The surface covered by the binder, a nanobody, comprised two helical stretches of a bacterial DUF4180 domain-containing protein and the loop following each. All structures and binding outcomes here came from prediction, not measurement.

Target sequence: MDRFDEIAGETVLFAAADGSPIAGPTDVADLIGEAFSREARTIVLPVARLDPRFLVLSSRIAGEVIQKFTNYGFRVVILGDVSTAAAGSEPLQAFIRESNRGEGLWFLDDEAGLRARLER

Starting binder: QVQLVESGGGLVQAGGSLRLSCAASGFTGDILWMAWYRQAPGKEREWVAAIIADFDTDRYADSVKGRFTISRDNAKNTVYLQMNSLKPEDTAVYYCNVKERLGGNKRSSYWGQGTQVTVSA

Predicted starting complex, target first:
Amino acid sequence: MDRFDEIAGETVLFAAADGSPIAGPTDVADLIGEAFSREARTIVLPVARLDPRFLVLSSRIAGEVIQKFTNYGFRVVILGDVSTAAAGSEPLQAFIRESNRGEGLWFLDDEAGLRARLER
Amino acid sequence: QVQLVESGGGLVQAGGSLRLSCAASGFTGDILWMAWYRQAPGKEREWVAAIIADFDTDRYADSVKGRFTISRDNAKNTVYLQMNSLKPEDTAVYYCNVKERLGGNKRSSYWGQGTQVTVSA
């Protein structure tokens, strides 16, 4: 079940880990609607919720999904262990590094790291 | 300056219908979200229905599914809420909410002043 939490003065939507895999921009309508209805600015996607090809950059899934969220004014957080996928892909390593320097997309290991990042 | 003007509220007997309108003006960016919320006396405001731009599906709270229909006239920037089979528990002030994309990844959220709907038993 999707969950909301208040962190550092903003509402954060945590998508459930056990849902239909996110494989494209049309798969995120319900999350966007939930986030808008509760005035959330940040949407957290657990790694388990992602289609297996999401982190394969040549699939373009991550790029299209993230662009959809940012077009609606959301920050996106990919939450969980991506180290195995990253170890096998220099392009993914670079993408994670570049994303984490900005404000629109973060790859973080766990909720404690998210709380620390939002509070700084 | 952004303005939202609701109309169409009133007193109706249970089982009856009402149609609310929200005329939106003064936007300079793309509209991302047009929605209705309601607030009954002594309760928190709750979401009722919404249209999300660029998705083809309307969304409804469970308590109103099958009875309420949200729609939009893009030419007039007006959103409607058709409320059928009204119940006393639908009694509330109904608010229009519109979210506009600002430049970049930012957005603004605007609220109307509300229109009263009263459903008598």

Numbering runs sequentially along each chain, not by an antibody scheme. The target's helices presented a nonpolar face (A29, I32, G33, F36, Y72) bordered by the charges of D30 and K68, while its loops added E39, R41 and F74. Every substitution was made in the binder's baseline, the best design up to that point.

## Round 1

The substitutions were D to I at position 30, W to E at 33, I to V at 52 and R to Y at 107. The binder's D30 had no stable contact. W33 had covered target G33, F36 and S37, and I52 target I32 and Y72. R107 had lain against target F36, R41 and F74, hydrogen-bonding to the backbone of A40, Y72 and G73.

In the prediction, the set appeared to impair binding severely. E33 retained only target F36 and V52 only Y72, while Y107 moved toward target T70 through G73. Thinner coverage of the nonpolar face may have been responsible.

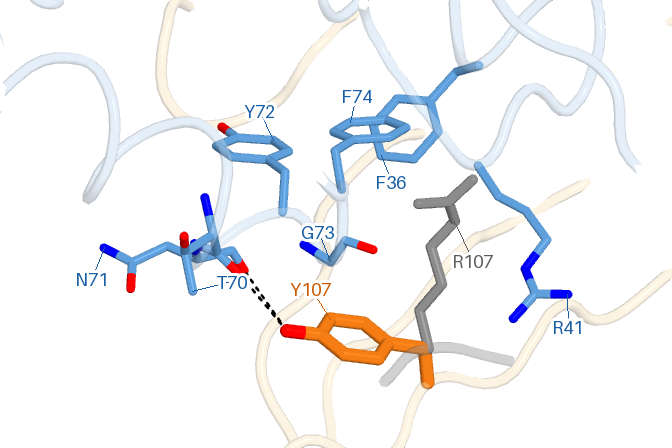
R to Y at position 107 beside target F36, R41 and T70 through F74, with the old side chain gray, the new one orange and target residues blue. Throughout, dashed lines are the polar contacts of just the one model drawn; the text follows the consensus of the predictions, so the two can differ.

## Round 2

This round made F to K at position 55 and N to Y at 105. F55 had nestled among target V28, A29, I32, K68 and Y72, while N105 only grazed T70 and G73.

Placed in the baseline, the pair shifted predicted binding unfavorably. K55 found no lasting partner, and Y105 rested on target G104. Lysine was probably a poor replacement for a ring in a mostly nonpolar site bordered by another lysine.

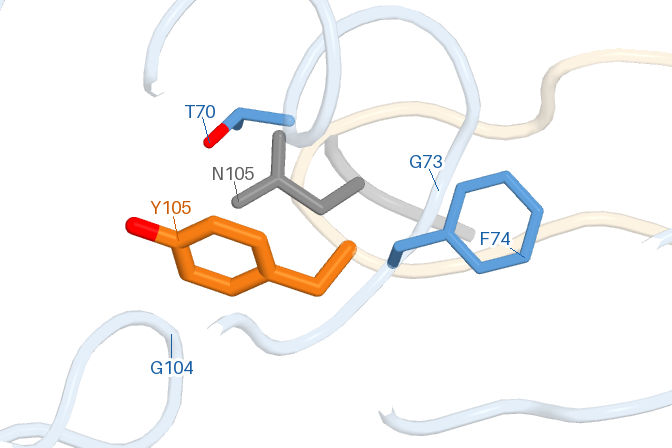
N to Y at position 105, with target T70, G73, F74 and G104.

## Round 3

F to Y at position 55 came with R to G at 107, altering the ring beside target I32 and the arginine spanning F36, R41 and F74.

These made the binder a far worse one in the model. Y55 hydrogen-bonded to the backbone of target P25 but lost V28 and Y72, and G107 made no steady contact. Without a side chain, position 107 presumably left the target's loops uncovered.

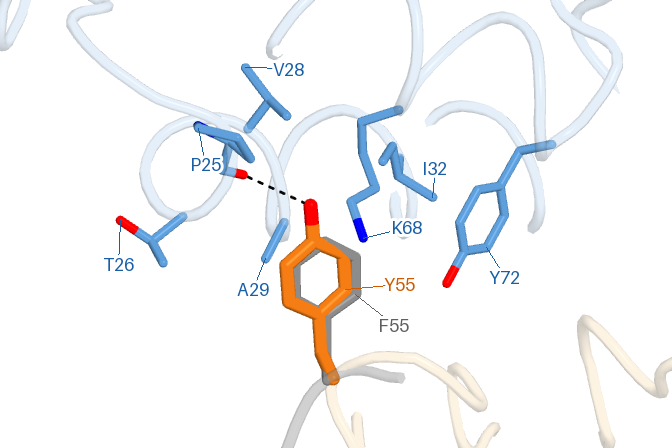
F to Y at position 55, with target P25, V28, A29, I32, K68 and Y72.

## Round 4

The substitutions were L to I at position 32, I to N at 52, K to R at 99 and R to W at 107. Binder L32, K99 and R107 had all touched target F36. L32 and I52 met target Y72, and K99 formed a salt bridge with E39.

Predicted binding went down steeply. No reliable pose emerged, so contacts could not explain the drop.

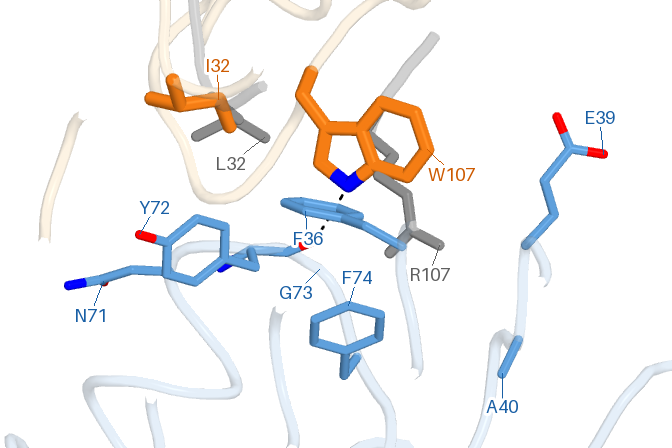
R to W at position 107 and L to I at 32, near target F36, E39, A40 and N71 through F74.

## Round 5

I to Y at position 52 and F to L at 55 changed two neighbors of target I32 and Y72. R to Y at 101 and R to K at 107 replaced arginines bonded to the target backbone, the former at N71.

So edited, the binder was expected to bind far less strongly. Its placement was uncertain, and no single substitution could be blamed.

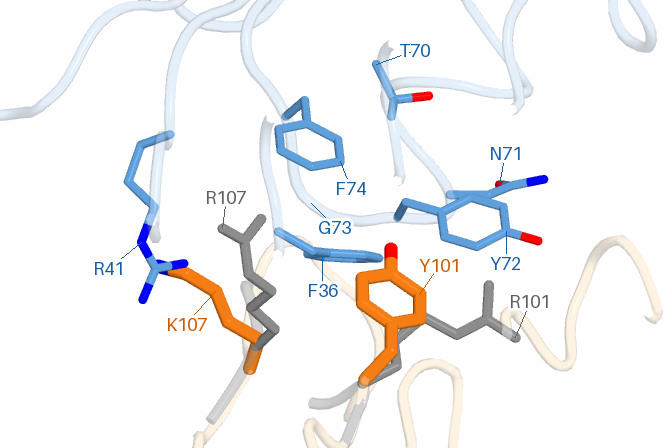
R to K at position 107 and R to Y at 101, laid onto the earlier pose beside target F36, R41 and T70 through F74.

## Round 6

W to F at position 33 and I to T at 52 changed residues that had covered target G33, F36 and S37, and I32 and Y72, respectively.

The computed verdict was a large loss, with no trustworthy pose. A small, polar threonine may have suited the nonpolar face poorly, though it was not tested alone.

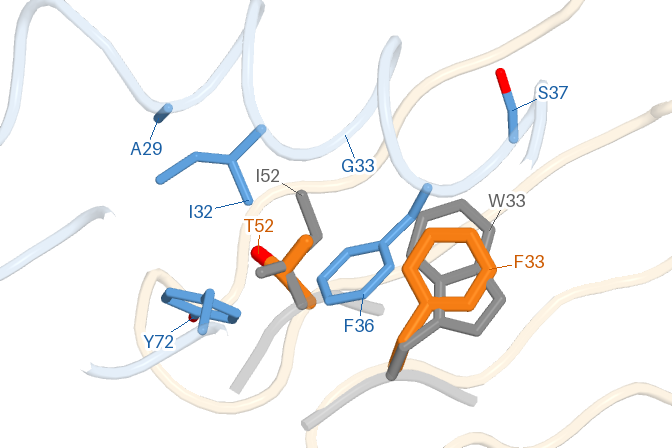
W to F at position 33 and I to T at 52, with target A29, I32, G33, F36, S37 and Y72.

## Round 7

This round combined W to S at position 33, D to R at 54, F to N at 55 and K to Y at 99. W33 and K99 had touched target F36, with K99 also pairing with E39. D54 had brushed target K68 and Y72, where F55 packed.

The combination appeared to impair modelled binding greatly and gave no dependable pose. Losing two rings and a salt bridge partner together was a plausible cause.

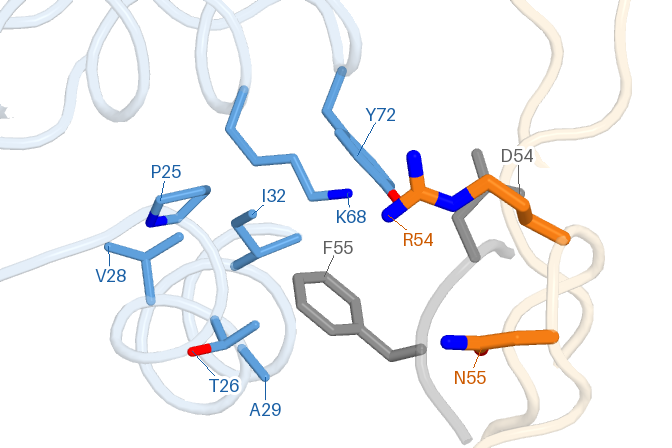
F to N at position 55 and D to R at 54, laid onto the earlier pose near target V28, A29, I32, K68 and Y72.

## Round 8

T to K at position 57 accompanied R to Y at 107. T57 had no regular contact, and R107 had held its positive charge close to target R41.

In the baseline, the pair shifted predicted binding favorably, and this design became the new baseline. Y107 packed against target F36, R41 and F74 and hydrogen-bonded to the backbone of A40 and R41. Binder S109 gained a hydrogen bond to target E39, while K57 had no steady partner. A neutral ring probably kept the packing without the repulsion. However, the same tyrosine had sat differently in round 1, so its value seemed to depend on its neighbors.

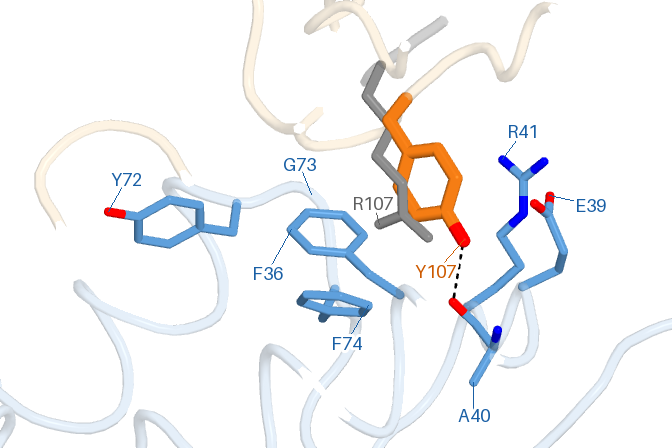
R to Y at position 107, with target F36, E39, A40, R41, Y72, G73 and F74.

## Round 9

The substitutions were W to N at position 33, R to N at 59, N to K at 105 and Y to V at 107. W33 and Y107 had shared target F36, R59 had formed a salt bridge with target D30, and N105 had rested on T70.

They made the binder a much poorer predicted partner. The pose shifted, N33 kept only target F36, and the other three scarcely reached the target. Shortening side chains at 59 and 107 likely removed support at both ends of the site.

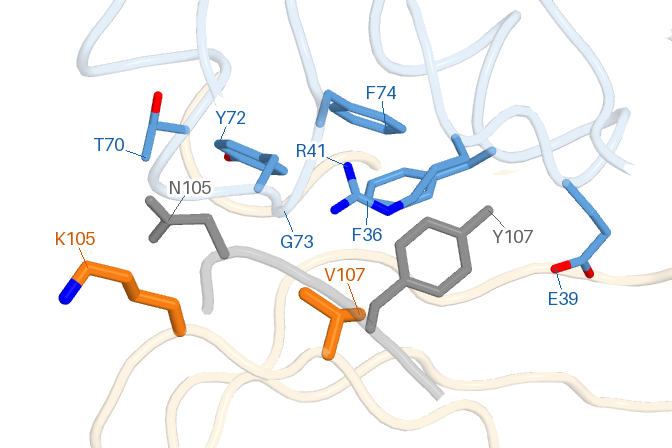
Y to V at position 107 and N to K at 105, with target F36, E39, R41, T70 and Y72 through F74.

## Round 10

F to M at position 55 and R to H at 59 replaced the ring on target A29, I32 and Y72 and the arginine paired with target D30.

Computed binding fell sharply. M55 kept the same neighbors, while H59 touched only target A29. Binder K57 took over the salt bridge to target D30, so the contacts explained little, although methionine may have filled its site less well than a ring.

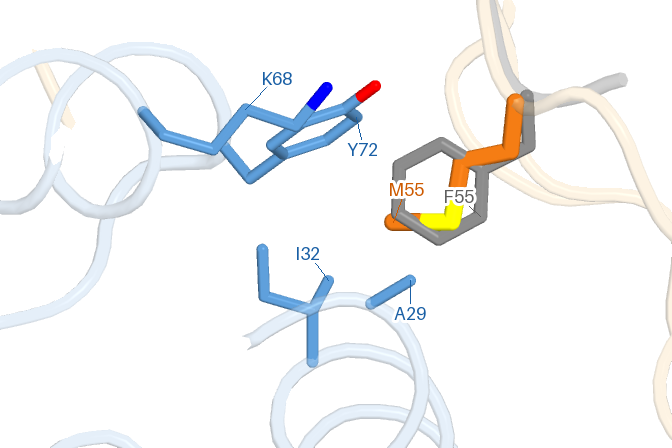
F to M at position 55, with target A29, I32, K68 and Y72.

## Round 11

Y to S at position 107 and S to N at 109 altered the ring against target F36, R41 and F74 and the hydrogen bond partner of E39.

With these, the binder was predicted to bind much less strongly. Neither new residue held a contact, the pose moved, and binder Y37 lost target S37. Serine was probably too short to span the target's loops.

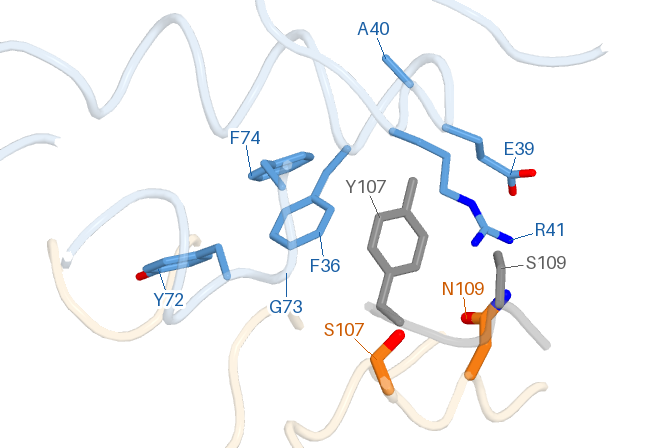
Y to S at position 107 and S to N at 109, with target F36, E39 through R41 and Y72 through F74.

## Round 12

This round made L to Y at position 32, N to D at 105, Y to F at 107 and S to D at 109. The old residues had touched, in order, target F36 and Y72; T70; F36, R41 and F74; and E39.

The modelled verdict was a heavy loss. In a shifted pose, Y32 kept its neighbors, F107 moved to target Y72 and G73, and neither aspartate engaged. Binder K99 lost its salt bridge to target E39. Removing the hydroxyl at 107 or adding an acid near E39 could each have contributed.

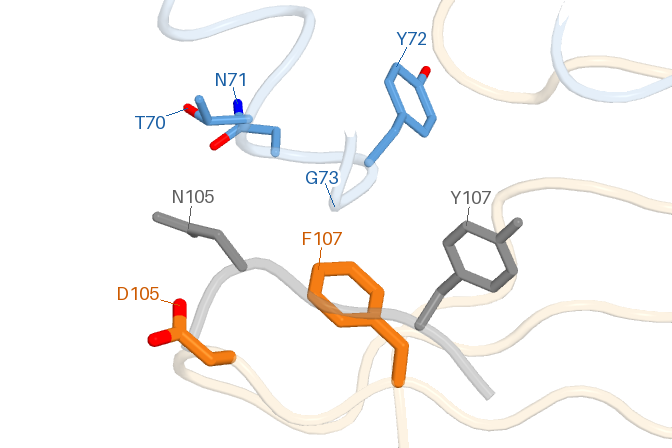
Y to F at position 107 and N to D at 105, with the old binder laid onto the new pose beside target T70 through G73.

## Round 13

The substitutions were D to V at position 54, K to L at 99, N to V at 105 and S to R at 109. D54 had skimmed target Y72, N105 had touched T70, and K99 and S109 had both bonded to E39.

The set appeared to weaken predicted binding greatly. V54 packed on target Y72, L99 stayed on F36, V105 disengaged and R109 paired with E39. The pose shifted, however, and binder I52 and F55 both left target Y72, suggesting that the relocated salt bridge could not preserve the fit.

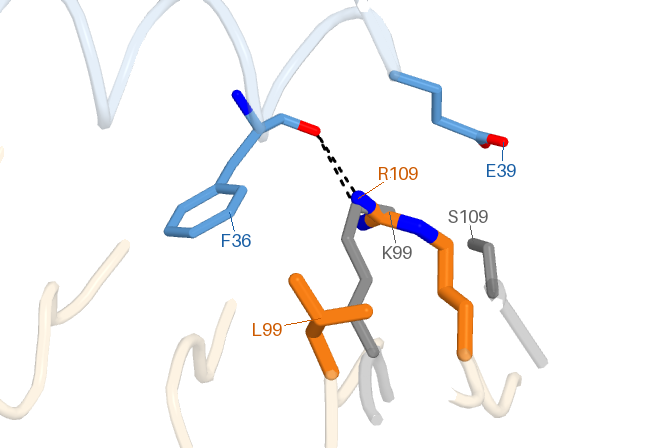
S to R at position 109 and K to L at 99, with target F36 and E39.

## Round 14

L to F at position 32 and R to E at 59 changed the leucine on target F36 and Y72 and the arginine paired with target D30.

Added to the baseline, they shifted computed binding far downward. F32 kept both neighbors, but E59 lay near target D30, the pose moved, and binder K99 lost its bridge to target E39. Repulsion between the two acids was a likely contributor.

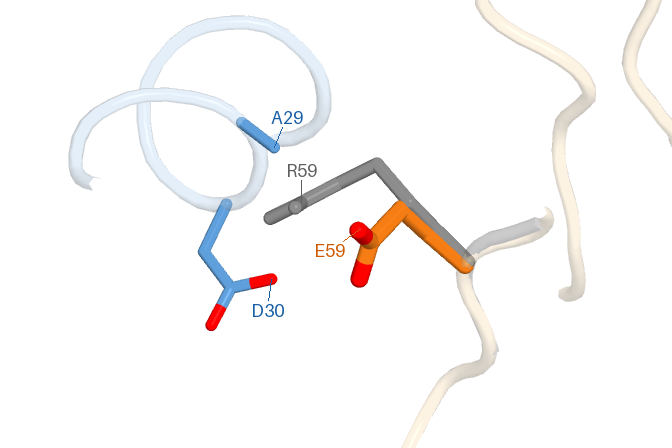
R to E at position 59, with the old binder laid onto the new pose beside target A29 and D30.

## Round 15

W to D at position 33 and Y to D at 107 replaced two aromatic residues that had both packed against target F36.

They made the binder far worse in the prediction, which settled on no convincing pose. Two short acids probably covered that nonpolar area badly.

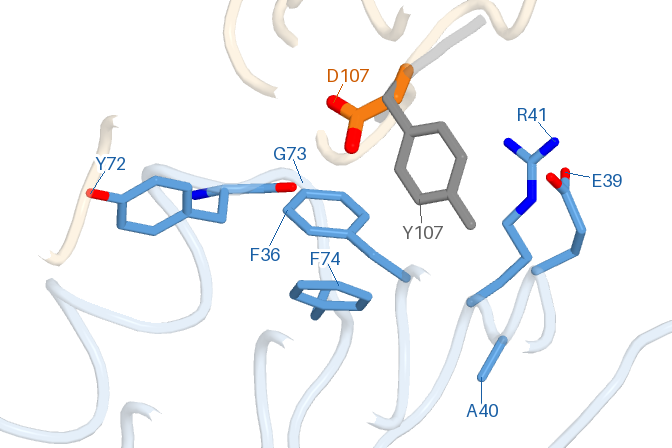
Y to D at position 107, laid onto the earlier pose near target F36, E39 through R41 and Y72 through F74.

## Round 16

R to H at position 59 came with N to Y at 97. R59 had contacted target D30 and G33, while N97 had only brushed E39.

Expected binding dropped steeply, with no reliable pose to interpret. Histidine at 59 had also featured in round 10, hinting that it lacked arginine's reach or charge.

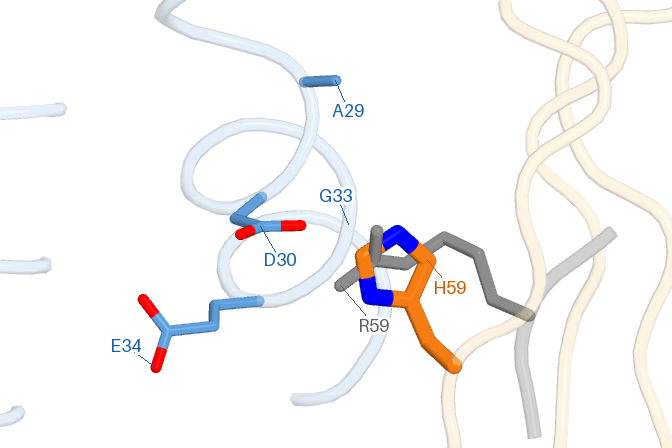
R to H at position 59, with target A29, D30, G33 and E34.

## Round 17

This round combined L to T at position 32, N to H at 97, N to D at 105 and Y to W at 107. Binder L32 and Y107 had shared target F36, N97 had grazed E39, and N105 had touched T70.

This version was predicted to bind far less strongly. Its pose was too uncertain to reveal why.

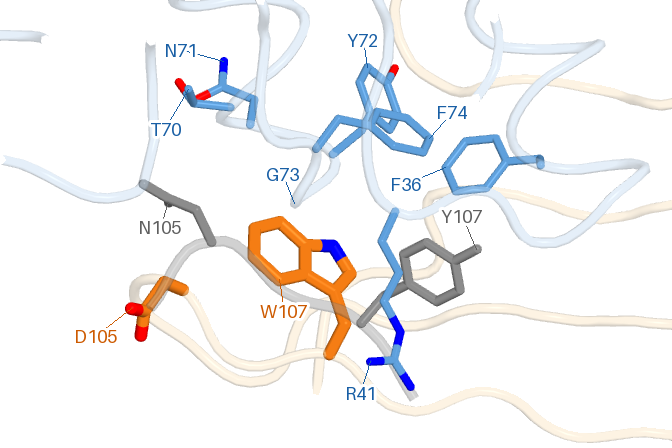
Y to W at position 107 and N to D at 105, with target F36, R41 and T70 through F74.

## Round 18

The substitutions were W to E at position 33, I to L at 52, D to E at 54 and S to G at 108. W33 had covered target G33, F36 and S37. I52 had packed on target Y72, which D54 only grazed, and S108 had no stable contact.

The predicted verdict was a gain, and all four were carried forward. E33 touched only target F36, but L52 spread over A29, I32, G33 and F36. E54 formed a salt bridge with target K68 and packed on Y72, also making a backbone hydrogen bond there. G108 made no contact, and binder K57 paired with target D30.

Leucine may have compensated for the missing tryptophan, as valine had not alongside E33 in round 1. A bridge from position 54 to target K68 had also appeared in several losing designs, so it was unlikely to be the whole explanation.

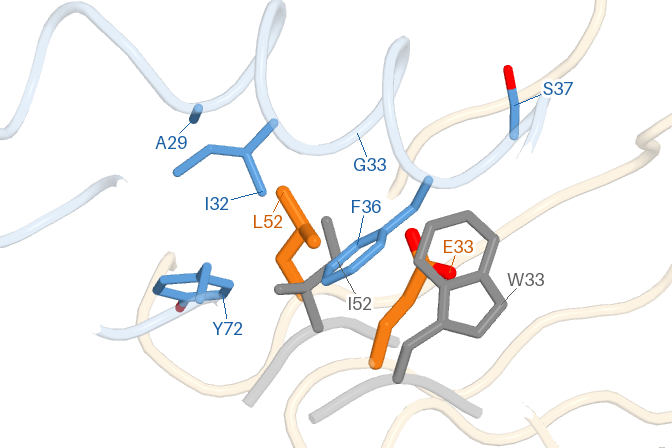
I to L at position 52 and W to E at 33, with target A29, I32, G33, F36, S37 and Y72.

## What the target favored

The best design overall came from round 18. It carried E33, L52, E54, K57, Y107 and G108, had a confidently modelled interface and was predicted to bind far better than the start.

Final binder: QVQLVESGGGLVQAGGSLRLSCAASGFTGDILEMAWYRQAPGKEREWVAAILAEFDKDRYADSVKGRFTISRDNAKNTVYLQMNSLKPEDTAVYYCNVKERLGGNKYGSYWGQGTQVTVSA

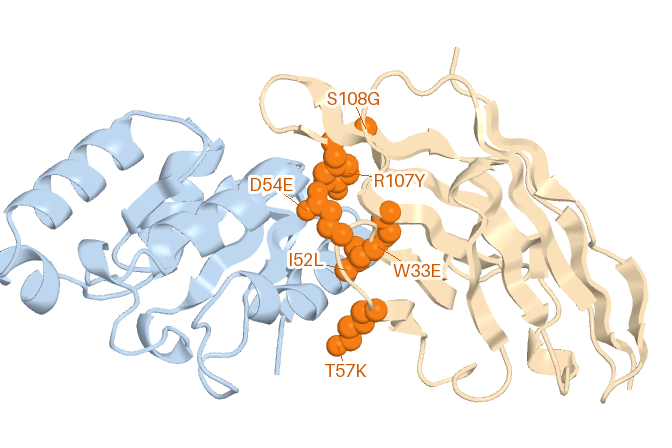
The whole final complex, with the target pale blue, the binder pale orange and side chains that differ from the start as orange spheres.

No substitution was tested alone, so these preferences remained inferences. The predictions favored nonpolar coverage of target A29, I32, F36 and Y72 by binder L32, L52 and F55, with framework Y37 and W47 against target S37. At binder position 107 they favored tyrosine, a neutral ring able to pack against target F36, R41 and F74 while hydrogen-bonding to the loop backbone.

Around that core, they favored complementary polar residues: binder E54 for target K68, K57 for target D30, and K99 and S109 for target E39, with R59 and R101 reaching the target backbone at G33 and N71. They disfavored designs with small side chains at binder position 107, an acid facing target D30 or E39, or any of the replacements tried for L32, F55, R59 or K99. Giving up W33 was favored only in the design that also placed leucine at 52.